# Side-chain choices for a minibinder against a PH domain-containing protein

A phenylalanine stands out from a strand of the target, a PH domain-containing protein from the Bacteroidota/Chlorobiota group. The site around it combines a sheet bearing aromatic and aliphatic side chains with a partly acidic helix. A 94-residue minibinder faces this site mainly through its fourth and fifth helices.

Target sequence: MADESEQEYQAWQEDIQYLVDVLKESFESTDASYYQDDLNNILYVELEGLDDYSDEEITEIAKPILEELDLDFEDIFLLPKNV

Starting binder sequence: SSLKDIRAFRKLVRKLKKGKGEEKALREFIEVLRNSKEPEARKAAKIAAKAIKVFVPFFKHVASYVEEGMSDEQVDRYLEMAMNAVRVHAMSKQ

Every structure and every verdict on binding here is computed, not measured. Each round is compared with the working design, the best so far, which is at first the starting binder.

Round 1. Q: Would you expect H61L to loosen this binder's hold on the target? A: Yes, the predicted hold is far looser. His61, on binder helix 4, rests against the target's Tyr35 and Tyr44. Leucine reaches both, although binder Met81 loses contact with target Leu79. Touching the tyrosines seems insufficient, and histidine's flat ring or its polarity may be what suits them. His61 stays.

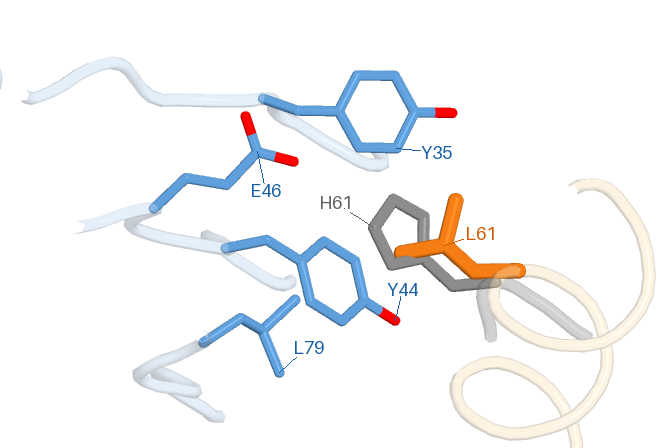
H61L beside target Tyr35 and Tyr44, with the old side chain gray, the new one orange and target residues blue. In every panel, a dashed line is a polar contact in that particular model; the text counts only contacts that most of the models share.

Round 2. Q: How would V88L change the binder's engagement with the target? A: It is predicted to weaken engagement. Val88, on binder helix 5, sits against Asp55 and Ile58 of the target helix. Leucine keeps only Ile58, while target Asp55 also loses its hydrogen bond from binder Asn84 and its packing with binder Arg87. The longer side chain may nudge the helices apart, and it is not kept.

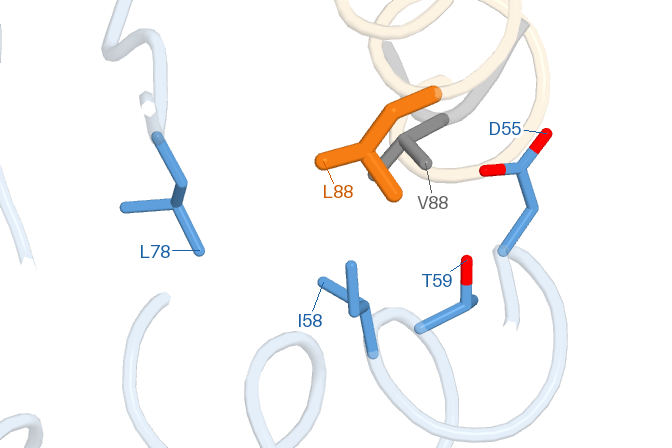
V88L with target Asp55, Ile58, Thr59 and Leu78.

Round 3. Q: Could V88T weaken the interaction with the target? A: Yes, the prediction is that it weakens it greatly. Threonine resembles valine in shape and still meets target Asp55 and Ile58, but binder Arg87 and Met91 no longer lie against Asp55. Exchanging a methyl for a hydroxyl probably carries the cost of burying a polar group beside the nonpolar Ile58. The working design keeps valine.

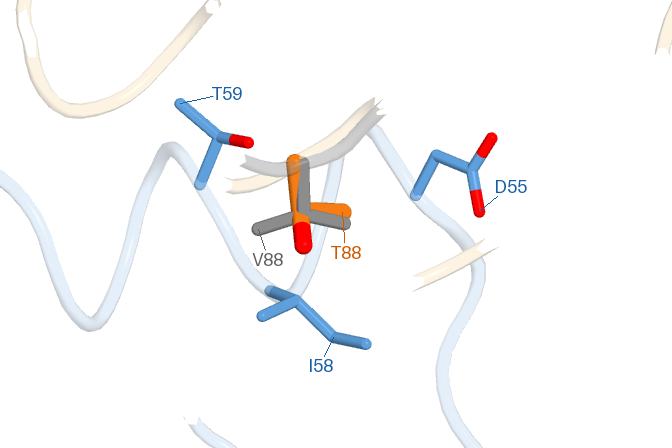
V88T with target Asp55, Ile58 and Thr59.

Round 4. Q: Would you expect A85L to loosen the binder's hold? A: Yes, the modelled hold loosens sharply. Ala85, on binder helix 5, only grazes Phe77, Leu78 and Leu79 of the target strand. With leucine, the binder cannot be placed reliably, so there are no new contacts to read. A likely explanation is that the helix runs too close to the strand to admit the extra bulk. Alanine remains.

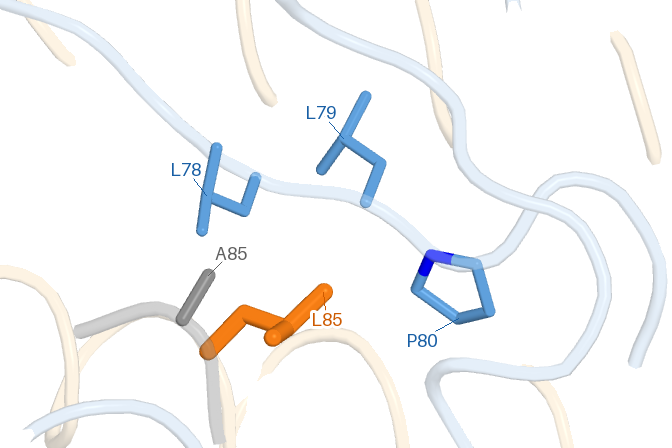
A85L near target Leu78, Leu79 and Pro80.

Round 5. Q: How would V88A change engagement with the target? A: It weakens the computed engagement. Alanine keeps valine's contact with target Asp55 but falls short of Ile58. Binder Asn84 also loses its hydrogen bond to Asp55, and binder Met81 parts from target Leu79. Together with leucine and threonine, this suggests a nonpolar space of about valine's size, and Val88 is retained.

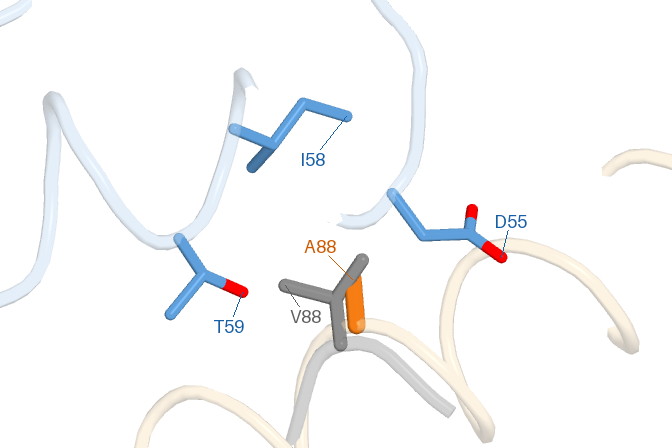
V88A with target Asp55, Ile58 and Thr59.

Round 6. Q: Could M81A weaken the interaction? A: Unlikely; it is predicted to strengthen it. Met81, on binder helix 5, spans target Leu79, Pro80 and Val83, whereas alanine meets only Pro80. Hydrogen bonds appear elsewhere, from the backbone of binder Pro57 to target Tyr44 and from binder Lys93 to the backbone of target Glu74. Removing bulk may let the whole binder settle more comfortably. M81A enters the working design.

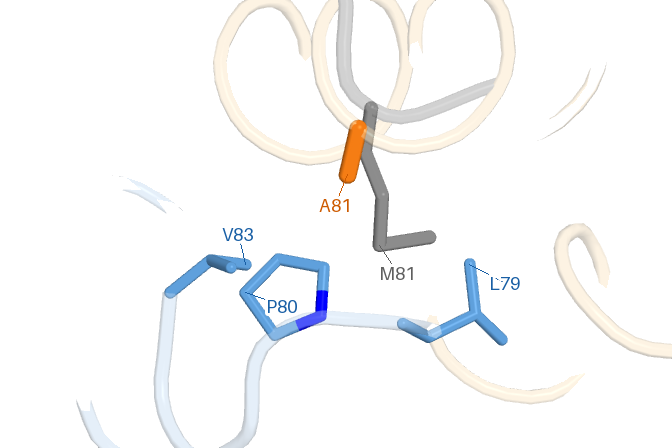
M81A beside target Leu79, Pro80 and Val83.

Round 7. Q: Would you expect F58Y to loosen the hold on the target? A: Yes, a much looser hold is predicted. Phe58, on binder helix 4, lies against target Phe77 and Leu79, while the tyrosine variant yields no trustworthy arrangement of the complex. The only addition is a hydroxyl, which may find neither room nor a hydrogen-bond partner on this greasy patch. The binder keeps Phe58.

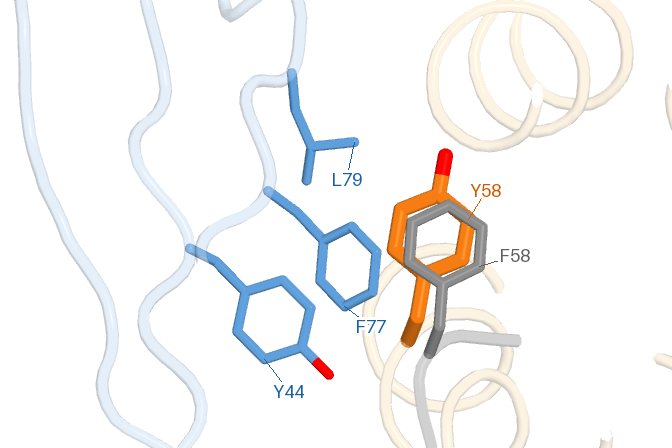
F58Y among target Tyr44, Phe77 and Leu79.

Round 8. Q: How would V54N change the binder's engagement? A: It leaves predicted engagement about the same. Val54, on binder helix 4, just brushes target Asp75, and asparagine makes no lasting contact with the target. The position appears peripheral enough to accept a polar side chain. With nothing gained, the working design stands.

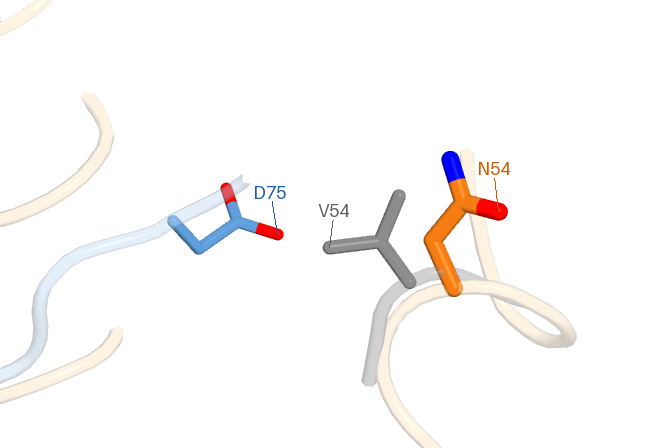
V54N near target Asp75.

Round 9. Q: Could Y65R together with R77I weaken the interaction? A: Yes, the pair is expected to weaken it. On binder helix 4, Tyr65 hydrogen-bonds to target Glu46; arginine makes a salt bridge there, touches target Val83 and hydrogen-bonds to its backbone. On helix 5, isoleucine gives up most of Arg77's contact with Val83, though binder Ala81 now reaches that residue. These contacts do not clearly explain the decline, and neither replacement can be blamed alone. Both are dropped.

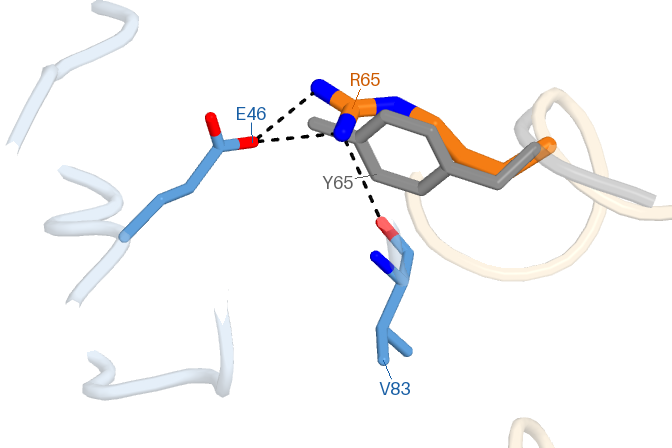
Y65R with target Glu46 and Val83.

Round 10. Q: Would you expect Q94W to loosen this binder's hold? A: Yes, it loosens in the prediction. Gln94, at the binder's C-terminus, makes only glancing contact with target Lys63 in the working design. Tryptophan finds no stable partner, and binder His89 loses its packing against target Asp75. The large ring may disturb the neighboring interface while offering nothing in return, so glutamine stays.

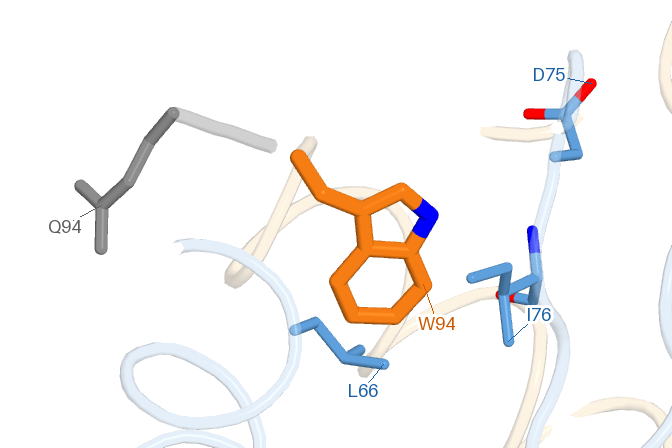
Q94W, with the old binder laid onto the new pose, near target Leu66, Asp75 and Ile76.

Round 11. Q: How would F58E change engagement with the target? A: It weakens the modelled engagement severely. The binder loses the ring that covers target Phe77 and Leu79, and its position on the target becomes uncertain. A carboxylate is costly to bury, especially against an acidic protein. Like tyrosine, glutamate points to a need for a wholly nonpolar side chain here, and it is set aside.

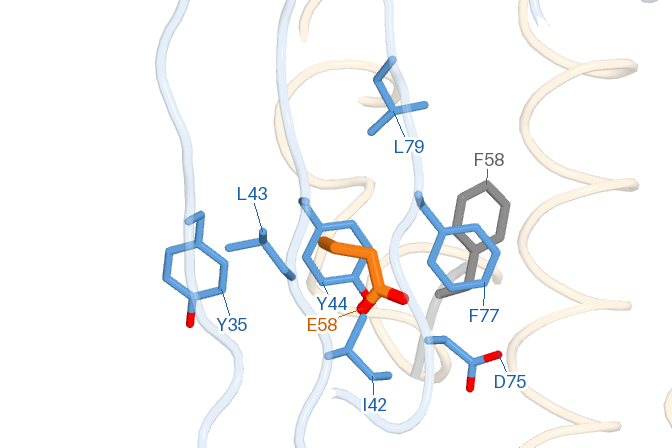
F58E, with the variant laid onto the earlier design's pose, among target residues including Tyr44, Phe77 and Leu79.

Round 12. Q: Could N84Q weaken the interaction with the target? A: Unlikely; the computed interaction is stronger. In the working design, Asn84 on binder helix 5 scarcely reaches target Asp55. Glutamine hydrogen-bonds to Asp55 and to the backbone of target Tyr53, and leans on target Ile58. Its extra methylene appears to bring the same amide within range of these partners. N84Q is carried forward with M81A.

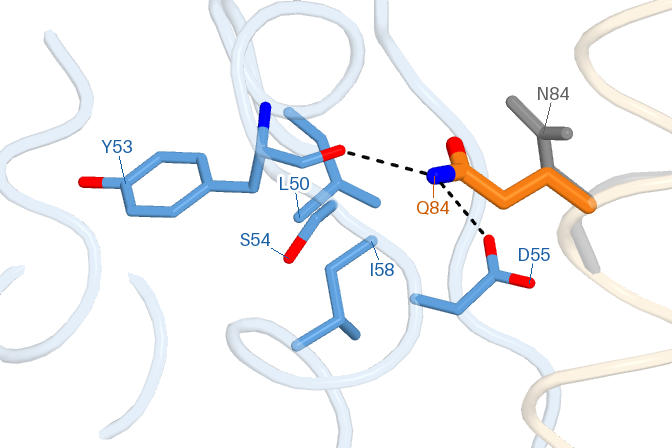
N84Q with target Tyr53, Asp55 and Ile58.

Round 13. Q: Would you expect H61I to loosen the binder's hold? A: Yes, the predicted loss is large. Isoleucine, like histidine, contacts target Tyr35 and Tyr44. Binder Val54 even gains contact with target Phe77, and binder Phe58 gains packing and a backbone hydrogen bond with Tyr44. The contacts therefore do not account for the result, but both aliphatic replacements suggest that the imidazole ring matters. His61 is retained.

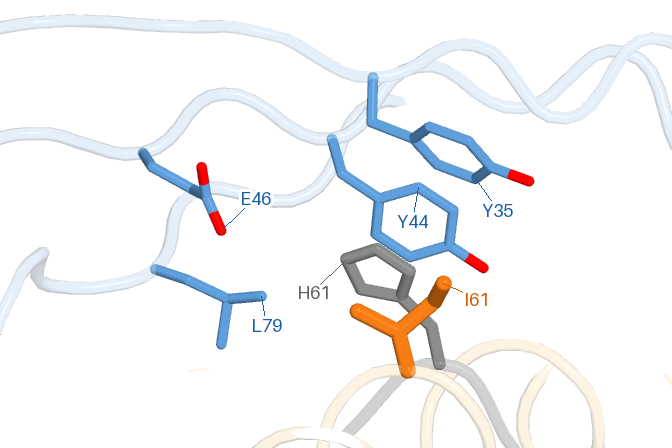
H61I beside target Tyr35, Tyr44, Glu46 and Leu79.

Round 14. Q: How would R77Y change the binder's engagement? A: Weaker engagement is predicted. Binder Arg77 rests on target Val83, while tyrosine lies instead against target Asp51, Pro80 and Asn82. The broader contact may not make up for leaving Val83, or for removing a positive charge near an acidic target. Arginine stays.

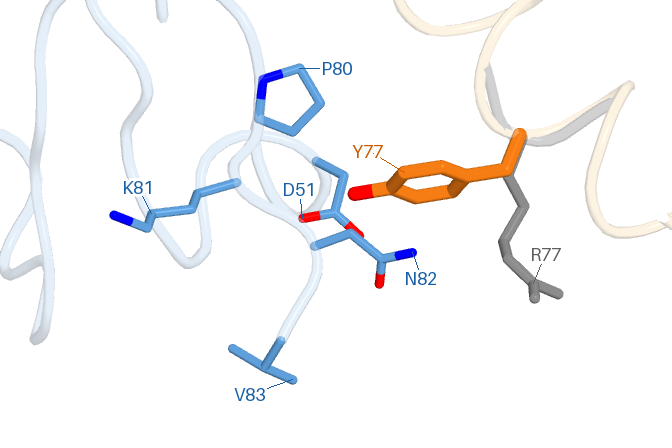
R77Y with target Asp51, Pro80, Asn82 and Val83.

Round 15. Q: Could V54I weaken the interaction? A: Unlikely; it is expected to stay similar. Binder Val54 skims target Asp75 and Phe77, and the larger isoleucine makes firmer contact with Phe77. That brings no clear benefit, which fits the tolerance of asparagine at this apparent edge of the interface. The working design keeps valine.

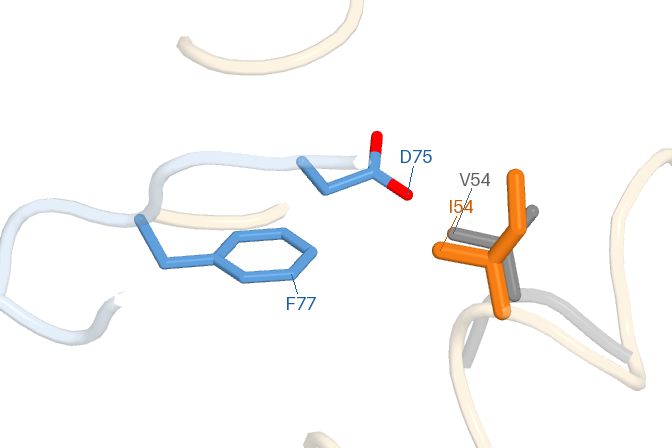
V54I near target Asp75 and Phe77.

Round 16. Q: Would you expect Y78W with A81F to loosen the hold on the target? A: Yes, the computed hold loosens. On binder helix 5, tryptophan preserves Tyr78's contact with target Val83, and phenylalanine extends Ala81's reach from target Pro80 to Asp51 and Val83. However, binder Arg77, Gln84 and Arg87 lose their packing against target Val83, Ile58 and Asp55, respectively. Crowding at position 81 would agree with round 6, but the two effects cannot be separated. Neither replacement is kept.

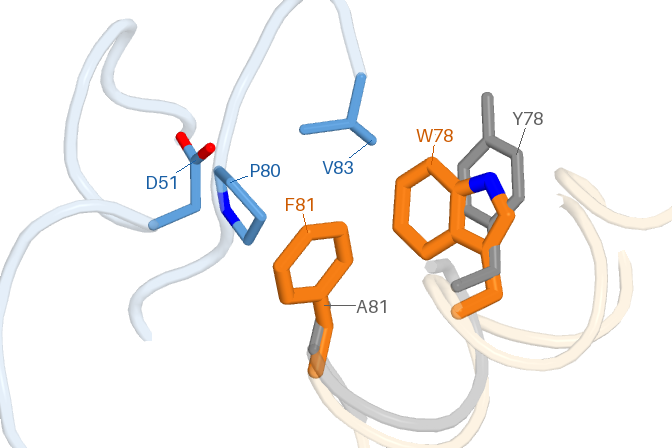
A81F and Y78W with target Asp51, Pro80 and Val83.

Round 17. Q: How would F55Y with S92L change engagement with the target? A: The pair strengthens the predicted engagement. On binder helix 4, tyrosine lies against target Phe77 as Phe55 does. On helix 5, Ser92 hardly meets target Thr59 and Lys63, whereas leucine nestles among Thr59, Ala62, Lys63 and Leu66. Binder Ala85 also closes on target Leu79. Covering more of the target helix plausibly helps, though neither replacement is tested alone. Both join the working design.

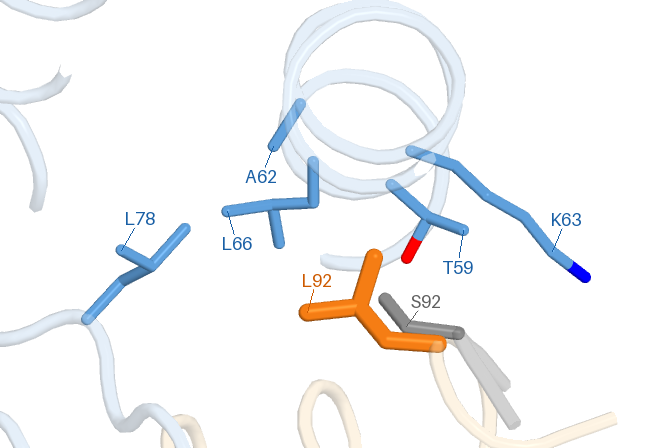
S92L among target Thr59, Ala62, Lys63 and Leu66.

The best design overall carries F55Y, M81A, N84Q and S92L. Its interface is modelled with confidence, and it is predicted to bind far better than the starting binder.

Final binder sequence: SSLKDIRAFRKLVRKLKKGKGEEKALREFIEVLRNSKEPEARKAAKIAAKAIKVYVPFFKHVASYVEEGMSDEQVDRYLEAAMQAVRVHAMLKQ

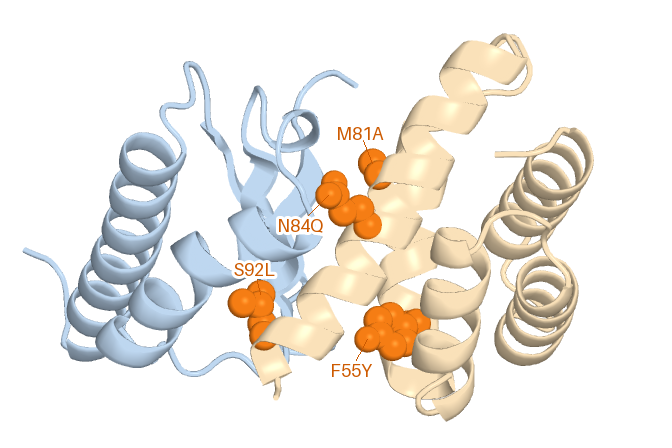
The whole final complex, with the target pale blue, the binder pale orange and side chains that differ from the start as orange spheres.

What does this target want from a binder? Over its sheet, the predictions favor rings from binder helix 4: a nonpolar Phe58 against target Phe77 and Leu79, and His61 against target Tyr35 and Tyr44. Where helix 5 passes target Leu79 and Pro80, they favor small side chains, with alanine at binder positions 81 and 85.

Along the target helix, they favor a glutamine at binder position 84 that reaches its hydrogen-bond partners, a snug valine at 88 and, in company with binder Tyr55, a leucine at 92. The best design also retains Tyr65 and Arg77, along with salt bridges from binder Arg87 and Lys93 to target Asp55 and Asp75, whose contribution is untested. Binder position 54 tolerates both asparagine and isoleucine.

On the binder, the predictions disfavor a hydroxyl or negative charge at 58, branched aliphatic residues at 61, bulk at 81 or 85, a change of size or polarity at 88, tyrosine at 77 and tryptophan at 94. Added contact alone is a poor guide to predicted binding, so each side chain is best judged together with its effect on the rest of the interface.